# Designing an antibody Fv against a Myxococcota Dickkopf-type domain

Target sequence: MRARTLLLLLLLSWTGCTEPNPRYDPLYVPPCEVGALKCGDAPEHLMVCLNEGEDPTWQVQKVCWDGTICAGAWCGPDTVLACALPTDCTGQGEVCTAVTDSDSSIGTYCIPSPVPAGRQPGQACSRNEECQSGWCFRRTCFMPCELSEQCPFEETCENLNVTVDHVQATIRGCVIP

Starting Fv: VH: EVQLQQSGAELVKPGASVKLSCTASGFTSTKDTFHWVKQRPEQGLEWIGRIYPNYGSAKYDPKFQGKATITADTSSNSAYLQLSSLTSEDTAVYYCSRKPIRSPLEYWGQGTLVTVSA VL: DIQMTQSPSSLSASLGGKVTITCKASQDINNVLAWYQHKPGKGPRLLIHYASRLQPGIPSRFSGSGSGRDYSFSISNLEPEDIATYYCLQNYGYYTFGGGTKLEIK

Modelled complex:
Amino acid sequence: MRARTLLLLLLLSWTGCTEPNPRYDPLYVPPCEVGALKCGDAPEHLMVCLNEGEDPTWQVQKVCWDGTICAGAWCGPDTVLACALPTDCTGQGEVCTAVTDSDSSIGTYCIPSPVPAGRQPGQACSRNEECQSGWCFRRTCFMPCELSEQCPFEETCENLNVTVDHVQATIRGCVIP
Amino acid sequence: EVQLQQSGAELVKPGASVKLSCTASGFTSTKDTFHWVKQRPEQGLEWIGRIYPNYGSAKYDPKFQGKATITADTSSNSAYLQLSSLTSEDTAVYYCSRKPIRSPLEYWGQGTLVTVSA
Amino acid sequence: DIQMTQSPSSLSASLGGKVTITCKASQDINNVLAWYQHKPGKGPRLLIHYASRLQPGIPSRFSGSGSGRDYSFSISNLEPEDIATYYCLQNYGYYTFGGGTKLEIK
């Protein structure tokens, strides 16, 4: 009792001097990453993670303009063409890219490029906002494919495990060696 | 497959209200919408508005704001169009349609005739 | 906001012939346009979406084309069953139907 009681008091004393601040707890996992974007439960809501209190929370960044809905990190029409290859998309400034097609699945659709001045599908990248497709997967601006022959620059068509709007799926895309 | 059944024809007096129904059978998603479309005799089709049933949010063409009220009941997979303060201008066939997210308006009901007559 | 101007308002053509209907949008709608066939007593029937994509089960004599603000719809080898009113529908921003084209076959 005396030896264990002394050890317990020393442990409590030591932890008392370094009492964790919830903001500095190394095991703390925030509810969301500040600056992250997603679609809300309301299809016309584009959400952003903001720190306006003790913890970051999802807030409405904007309501998509009349007749459009959230598709990943952008607003666009709620009727679009499903695509398998970039050449399936013939609208001006369109890309074939990944968006959610339900609460639990991801498809590829012809949409207006979220980043029109971005890098072409299949080019190297480090961030999503660099890519015309709006996604940088495995250091490659997302470019959907069925076979490696469809990929540029000696890239191969691989299965990609991706997260779009908190939905996880496997899609096929070109990957830089 | 989605199938839509609309309520029967209505004969109503000016100044009254009417509530039309549309029931879908088949698969549903939380992001599917119901749409209502009007066609007056010898006139074209006009979009009235839409509702997200599981969210409960309705949007309307400005021409129908105040005239039309769209509601939904997810338990019966149904949508409703209420038309208020009826006039002869409201005499029309009213169609419902169901739209999966990202898809076109492919599925349509048979139409409901509303006749406003003194 | 987006207006759709559909021309002509009516057509008369012979069996086996070809007709073309046009729709012009008040702004770019980037191919987010569908074509419908409508017959009395029935709901509209979707023929074409995304300006040019034929729906499953629709005969290949129906076709669509166009881009930006200018779109066309054609029926070749006209059959008696093609007697109907045809509509374009934009859904780039909400939903706007064209005024319709009533097709008669003489």

The target is a Dickkopf N-terminal cysteine-rich domain-containing protein from a Myxococcota bacterium, possibly just one domain of it. The site consists of loops rich in acidic residues (Asp41, Glu44, Asp66, Asp78, Asp101, Asp103) beside short strands carrying Ile69, Ala71, Val99 and Tyr109.

Binder residues are marked VH or VL, and unmarked residues belong to the target. Numbering runs sequentially along each chain and follows no antibody scheme. Each round mutates the template, the best design so far. All structures and outcomes here are computed predictions, not laboratory measurements.

## Round 1: VH Tyr52→Asp + VL Tyr94→Asp

These mutations likely make the Fv a looser binder than the template, which is kept. VH Tyr52 normally rests on Pro43, while VL Tyr94 lies against Asp66 and Gly67 and hydrogen-bonds to Asp66. The variant has no reliable pose, but trading rings for carboxylates plausibly costs packing and adds repulsion from the acidic surface.

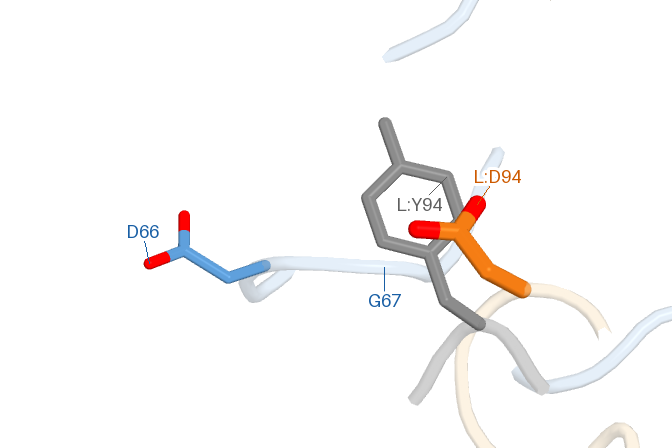
VL Tyr94→Asp near Asp66 and Gly67, with the old side chain gray, the new one orange and target residues blue. The close-ups each come from a single predicted structure, whose polar contacts are dashed; the text counts only contacts that most of the models share.

## Round 2: VH Thr30→Pro + VH Arg102→Ser

This pair yields a binder predicted to grip the target far less firmly, so the template stays. VH Thr30 hydrogen-bonds to Asp103. VH Arg102 reaches among Ala71, Val80, Val99 and Tyr109, its backbone bonded to those of Asp78 and Val80. The variant cannot be placed with confidence. Serine is probably too short to fill that pocket, and proline lacks threonine's hydroxyl.

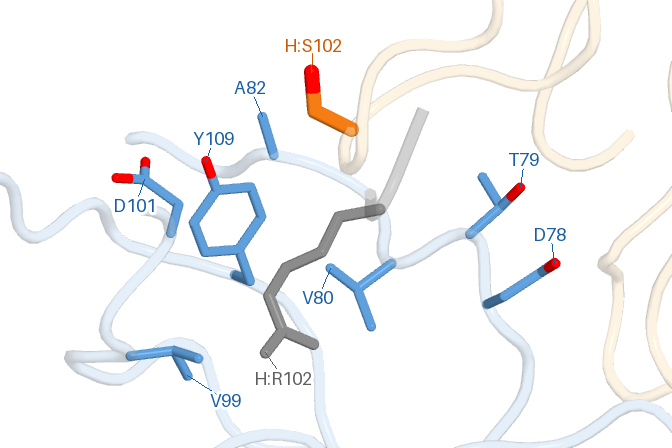
VH Arg102→Ser with Asp78, Val80, Val99 and Tyr109.

## Round 3: VH Arg50→Ile + VH Ser103→Thr

With these mutations, the template is expected to remain the better binder. In the template, VH Arg50 forms a salt bridge with Asp78, and the VH Ser103 backbone hydrogen-bonds to Thr79. The new pose is uncertain. Isoleucine cannot pair with a carboxylate, and threonine's branch might strain the loop.

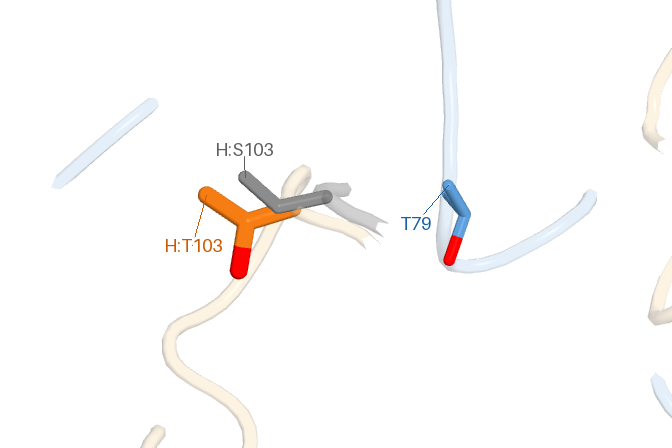
VH Ser103→Thr beside Thr79.

## Round 4: VH Arg50→Gly + VL Val32→Pro

This combination likely makes a much looser binder and is dropped. Glycine removes the charge facing Asp78, while proline may distort CDR-L1 where VL Val32 touches Pro77 and Thr79. With no dependable model of the complex, both explanations are conjecture.

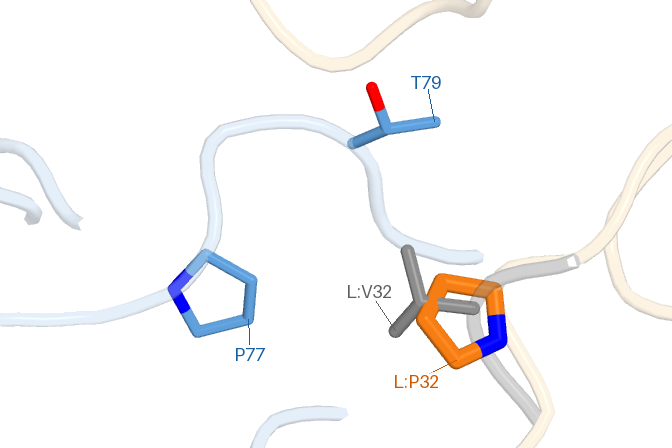
VL Val32→Pro beside Pro77 and Thr79.

## Round 5: VH Thr30→Ala + VL Arg53→Ser

The resulting binder is predicted to hold the target less firmly, and the template stands. VH Ala30 gives up the hydrogen bond and packing with Asp103. VL Arg53 lies against Leu81 and bonds to the Asp88 backbone, whereas serine only grazes Leu81. The VH Arg50 salt bridge to Asp78 also disappears. The shorter side chains seem unable to reach their partners.

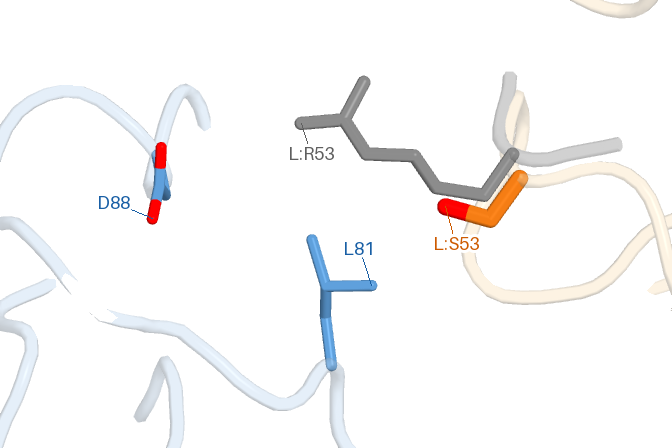
VL Arg53→Ser with Leu81 and Asp88.

## Round 6: VL Tyr50→Gln + VL Tyr94→Phe

If both go in, the template is predicted to be the better binder, so it is retained. VL Gln50 keeps contact with Leu81 and adds Val80, but loses tyrosine's packing and hydrogen bond with Glu94. VL Phe94 still covers Asp66 and Gly67, without a hydroxyl to bond to Asp66. Either loss could outweigh a new contact between VH Tyr55 and Asp41.

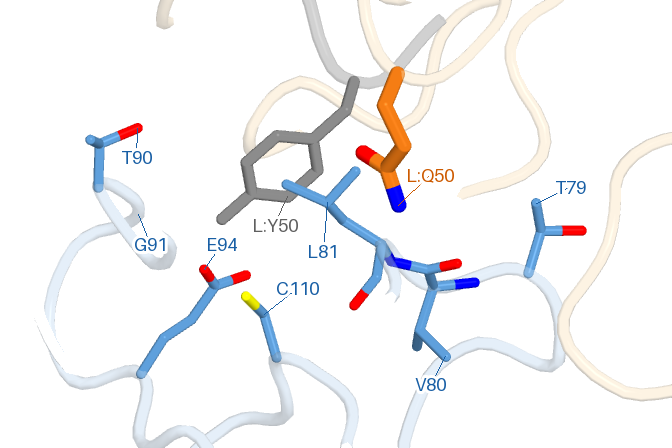
VL Tyr50→Gln with Val80, Leu81 and Glu94.

## Round 7: VH Tyr52→Arg + VH Ile101→Thr

These mutations likely loosen binding greatly and are not kept. They replace the ring on Pro43 with a flexible cation, and the hydrophobic side chain on Ile69 with a smaller polar one. No trustworthy pose emerges, but positive charge may be a poor substitute for nonpolar packing, even on an acidic target.

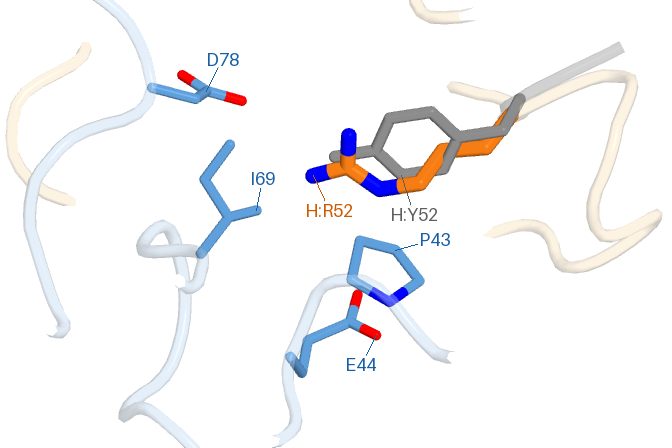
VH Tyr52→Arg with Pro43, Glu44, Ile69 and Asp78.

## Round 8: VH Ser57→Tyr + VL Tyr92→Ser

This pair gives a binder expected to grip about as firmly as the template, which stays. VH Ser57 only brushes Glu44, and tyrosine finds no lasting partner. VL Ser92 loses the ring's contact with Pro77 and just skims Gly67 and Thr68, while VL Val32 slips off Thr79. These contacts appear to matter little.

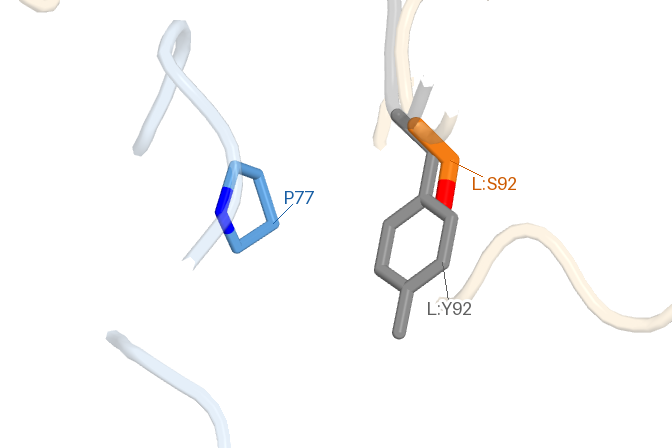
VL Tyr92→Ser beside Pro77.

## Round 9: VH Pro104→Thr + VL Tyr50→Gly

With these changes, the template is predicted to remain by far the better binder. VH Pro104 sits against Thr79, and VL Tyr50 spans Leu81 and Glu94. The variant's placement is unresolved. Losing proline may slacken CDR-H3, and glycine leaves nothing to cover Leu81.

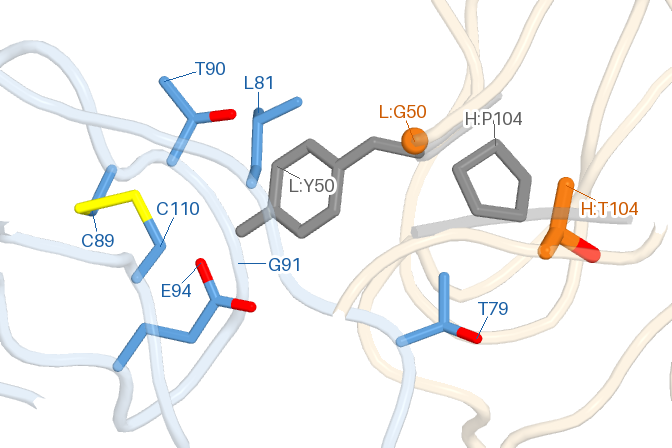
VH Pro104→Thr + VL Tyr50→Gly with Thr79, Leu81 and Glu94.

## Round 10: VH Arg102→Tyr + VL Tyr94→Phe

These mutations likely make a much tighter binder, which becomes the template. VH Tyr102 keeps arginine's packing on Ala71, Val80, Val99 and Tyr109 and its backbone bonds to Asp78 and Val80. It adds Ile69 and Asp101, and hydrogen-bonds to the Cys70 backbone in place of Thr100's. VL Phe94 packs as before but cannot make the hydroxyl's bond to Asp66.

Elsewhere, VH Tyr52 gains Glu44 and VH Lys59 pairs with Asp66. VH Arg50 and VH Lys99 lose their salt bridges to Asp78, and VL Asn30 leaves Gly91. An aromatic ring suiting the largely nonpolar pocket is the most plausible explanation, though neither mutation is tested alone.

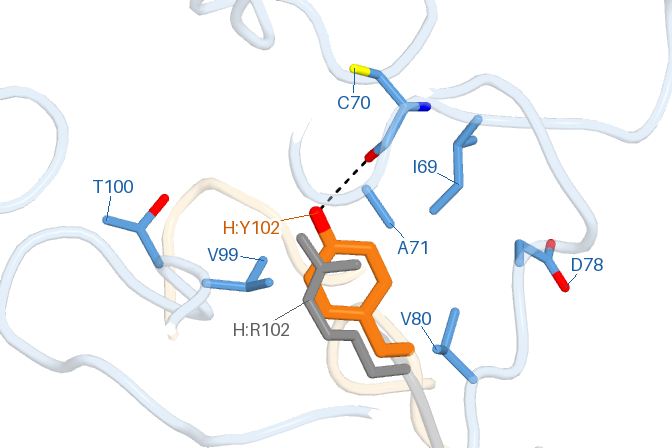
VH Arg102→Tyr with Ile69, Cys70, Ala71, Val80 and Val99.

## Round 11: VH Ile101→Leu + VH Ser103→Lys

This pair yields a binder predicted to grip more firmly, and it takes over as the template. VH Leu101 keeps isoleucine's contact with Asp101 but leaves Ile69. VH Lys103 lacks the earlier backbone bond to Thr79 and only lightly touches Asp78, Thr79, Asp101 and Tyr109. VH Lys99 regains its salt bridge to Asp78. That bridge and the added positive charge may help, since the mutated residues' own contacts do not explain the gain.

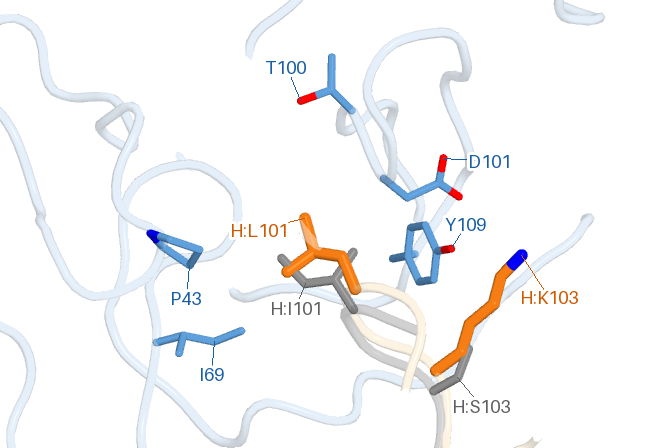
VH Ile101→Leu + VH Ser103→Lys with Ile69, Asp101 and Tyr109.

## Round 12: VH Tyr52→Arg + VH Lys99→Arg

If these go ahead, the template is expected to be much the better binder, so it stays. VH Tyr52 now covers Pro43, Glu44 and Ile69, whereas arginine keeps only Pro43. VH Arg99 preserves lysine's interactions with Asp78 and adds a hydrogen bond to Thr79. Suspicion therefore falls on VH Arg52, also present in round 7.

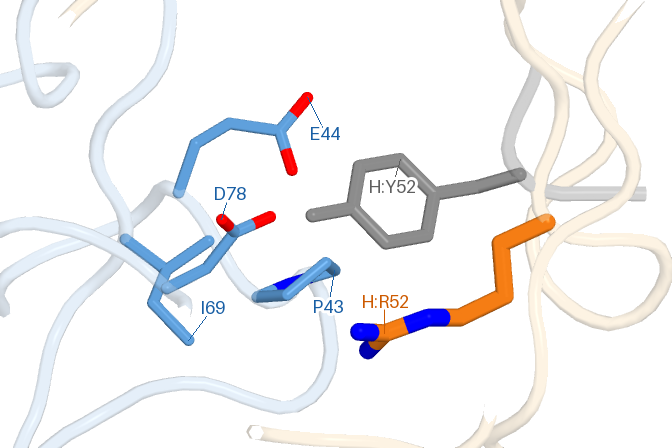
VH Tyr52→Arg with Pro43, Glu44, Ile69 and Asp78.

## Round 13: VH Arg50→Lys + VH Leu101→Trp

These mutations likely make a looser binder and are set aside. The salt bridge from VH position 50 moves from Glu44 to Asp78, and VH Trp101 touches Ile69 as well as Asp101. VH Lys31 gains Ser102 and VH Lys59 switches from Asp66 to Glu44, but VH Tyr52 loses Glu44 and VH Lys99 loses its bridge to Asp78. The reshuffling may cost more than the larger ring adds.

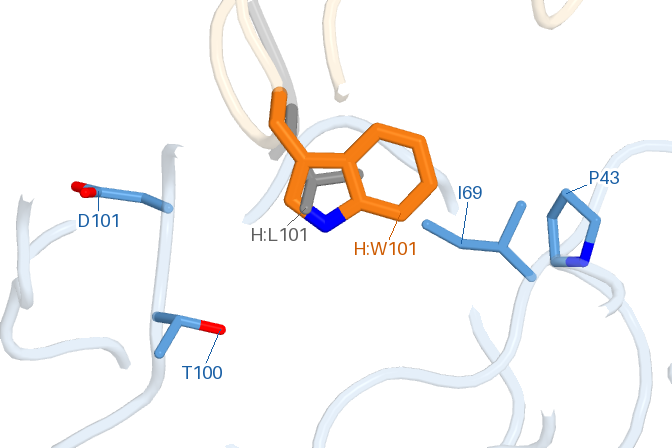
VH Leu101→Trp with Pro43, Ile69, Thr100 and Asp101.

## Round 14: VH Tyr52→Thr + VH Leu101→Phe

This variant is predicted to grip less firmly, leaving the template unchanged. VH Thr52 retains only Pro43, while VH Phe101 adds Ile69. VH Arg50 gains a bridge to Asp78, but VH Lys59 loses its bridge to Asp66. Hydrogen bonds from VH Tyr55 to the Asp41 backbone and from VH Tyr102 to the Cys70 backbone also vanish. Threonine may be too small, or phenylalanine may displace its neighbors.

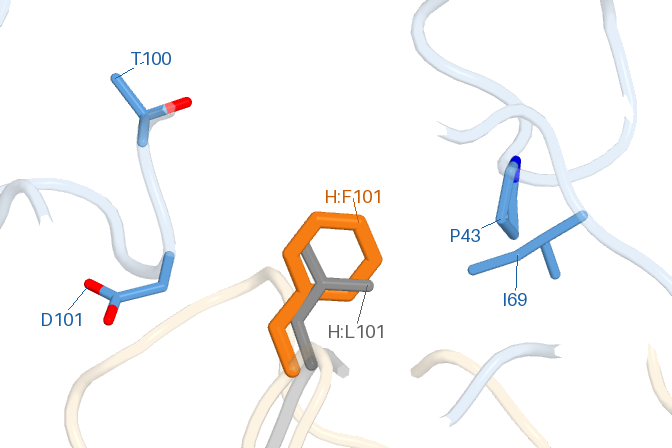
VH Leu101→Phe with Pro43, Ile69, Thr100 and Asp101.

## Round 15: VH Tyr52→Phe + VL Tyr92→Val

With this pair, the template is predicted to be roughly matched as a binder, and it is kept. VH Phe52 covers the same residues as tyrosine, suggesting that the ring matters more than the hydroxyl. VL Val92 only grazes Pro77, where tyrosine packs, and Thr68. VL Phe94 gains a backbone bond to Asp66 and VL Tyr95 settles against Asp78, while the VH Lys59 salt bridge is lost.

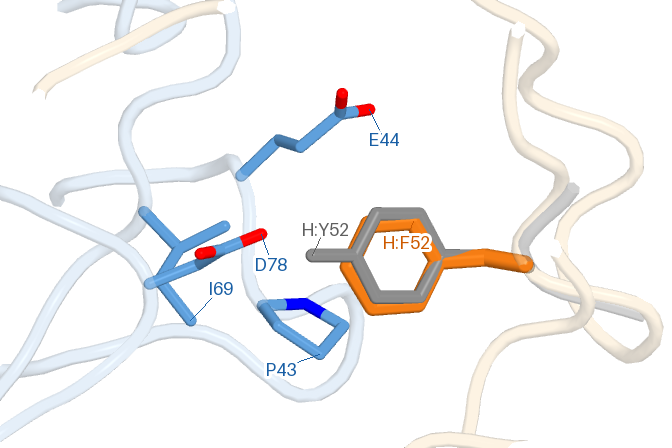
VH Tyr52→Phe with Pro43, Glu44, Ile69 and Asp78.

## The final design and the target's preferences

The best design comes from round 11 and carries VH Ile101→Leu + VH Arg102→Tyr + VH Ser103→Lys + VL Tyr94→Phe. Its interface is confidently modelled, and it is predicted to bind far better than the starting Fv.

Final Fv: VH: EVQLQQSGAELVKPGASVKLSCTASGFTSTKDTFHWVKQRPEQGLEWIGRIYPNYGSAKYDPKFQGKATITADTSSNSAYLQLSSLTSEDTAVYYCSRKPLYKPLEYWGQGTLVTVSA VL: DIQMTQSPSSLSASLGGKVTITCKASQDINNVLAWYQHKPGKGPRLLIHYASRLQPGIPSRFSGSGSGRDYSFSISNLEPEDIATYYCLQNYGFYTFGGGTKLEIK

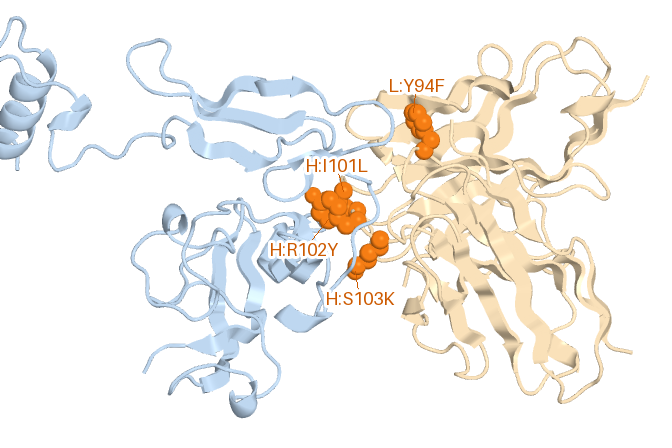
The final complex, with the target pale blue, the binder pale orange and side chains that differ from the start as orange spheres.

Because every round pairs two mutations, preferences at single positions are inferences. The predictions favor tyrosine at VH 102, filling the pocket lined by Ile69, Ala71, Val80, Val99 and Tyr109 while its backbone pairs with Asp78 and Val80. They favor leucine at VH 101 and lysine at VH 103 alongside it. Aromatic rings suit VH 52 over Pro43, VL 50 on Leu81 and VL 94 on Asp66 and Gly67, whereas VL 92 tolerates smaller residues.

Around this core, the favored design offers the acidic loops VH Lys99 for Asp78, VH Arg50 for Glu44 and VH Thr30 for Asp103, with the long VL Arg53 reaching Leu81. The predictions argue against putting aspartate opposite these loops, shrinking VH 102 or VL 50, replacing the VH 52 ring with a charged or small side chain, enlarging VH 101 to an aromatic, or introducing proline at VH 30 or VL 32.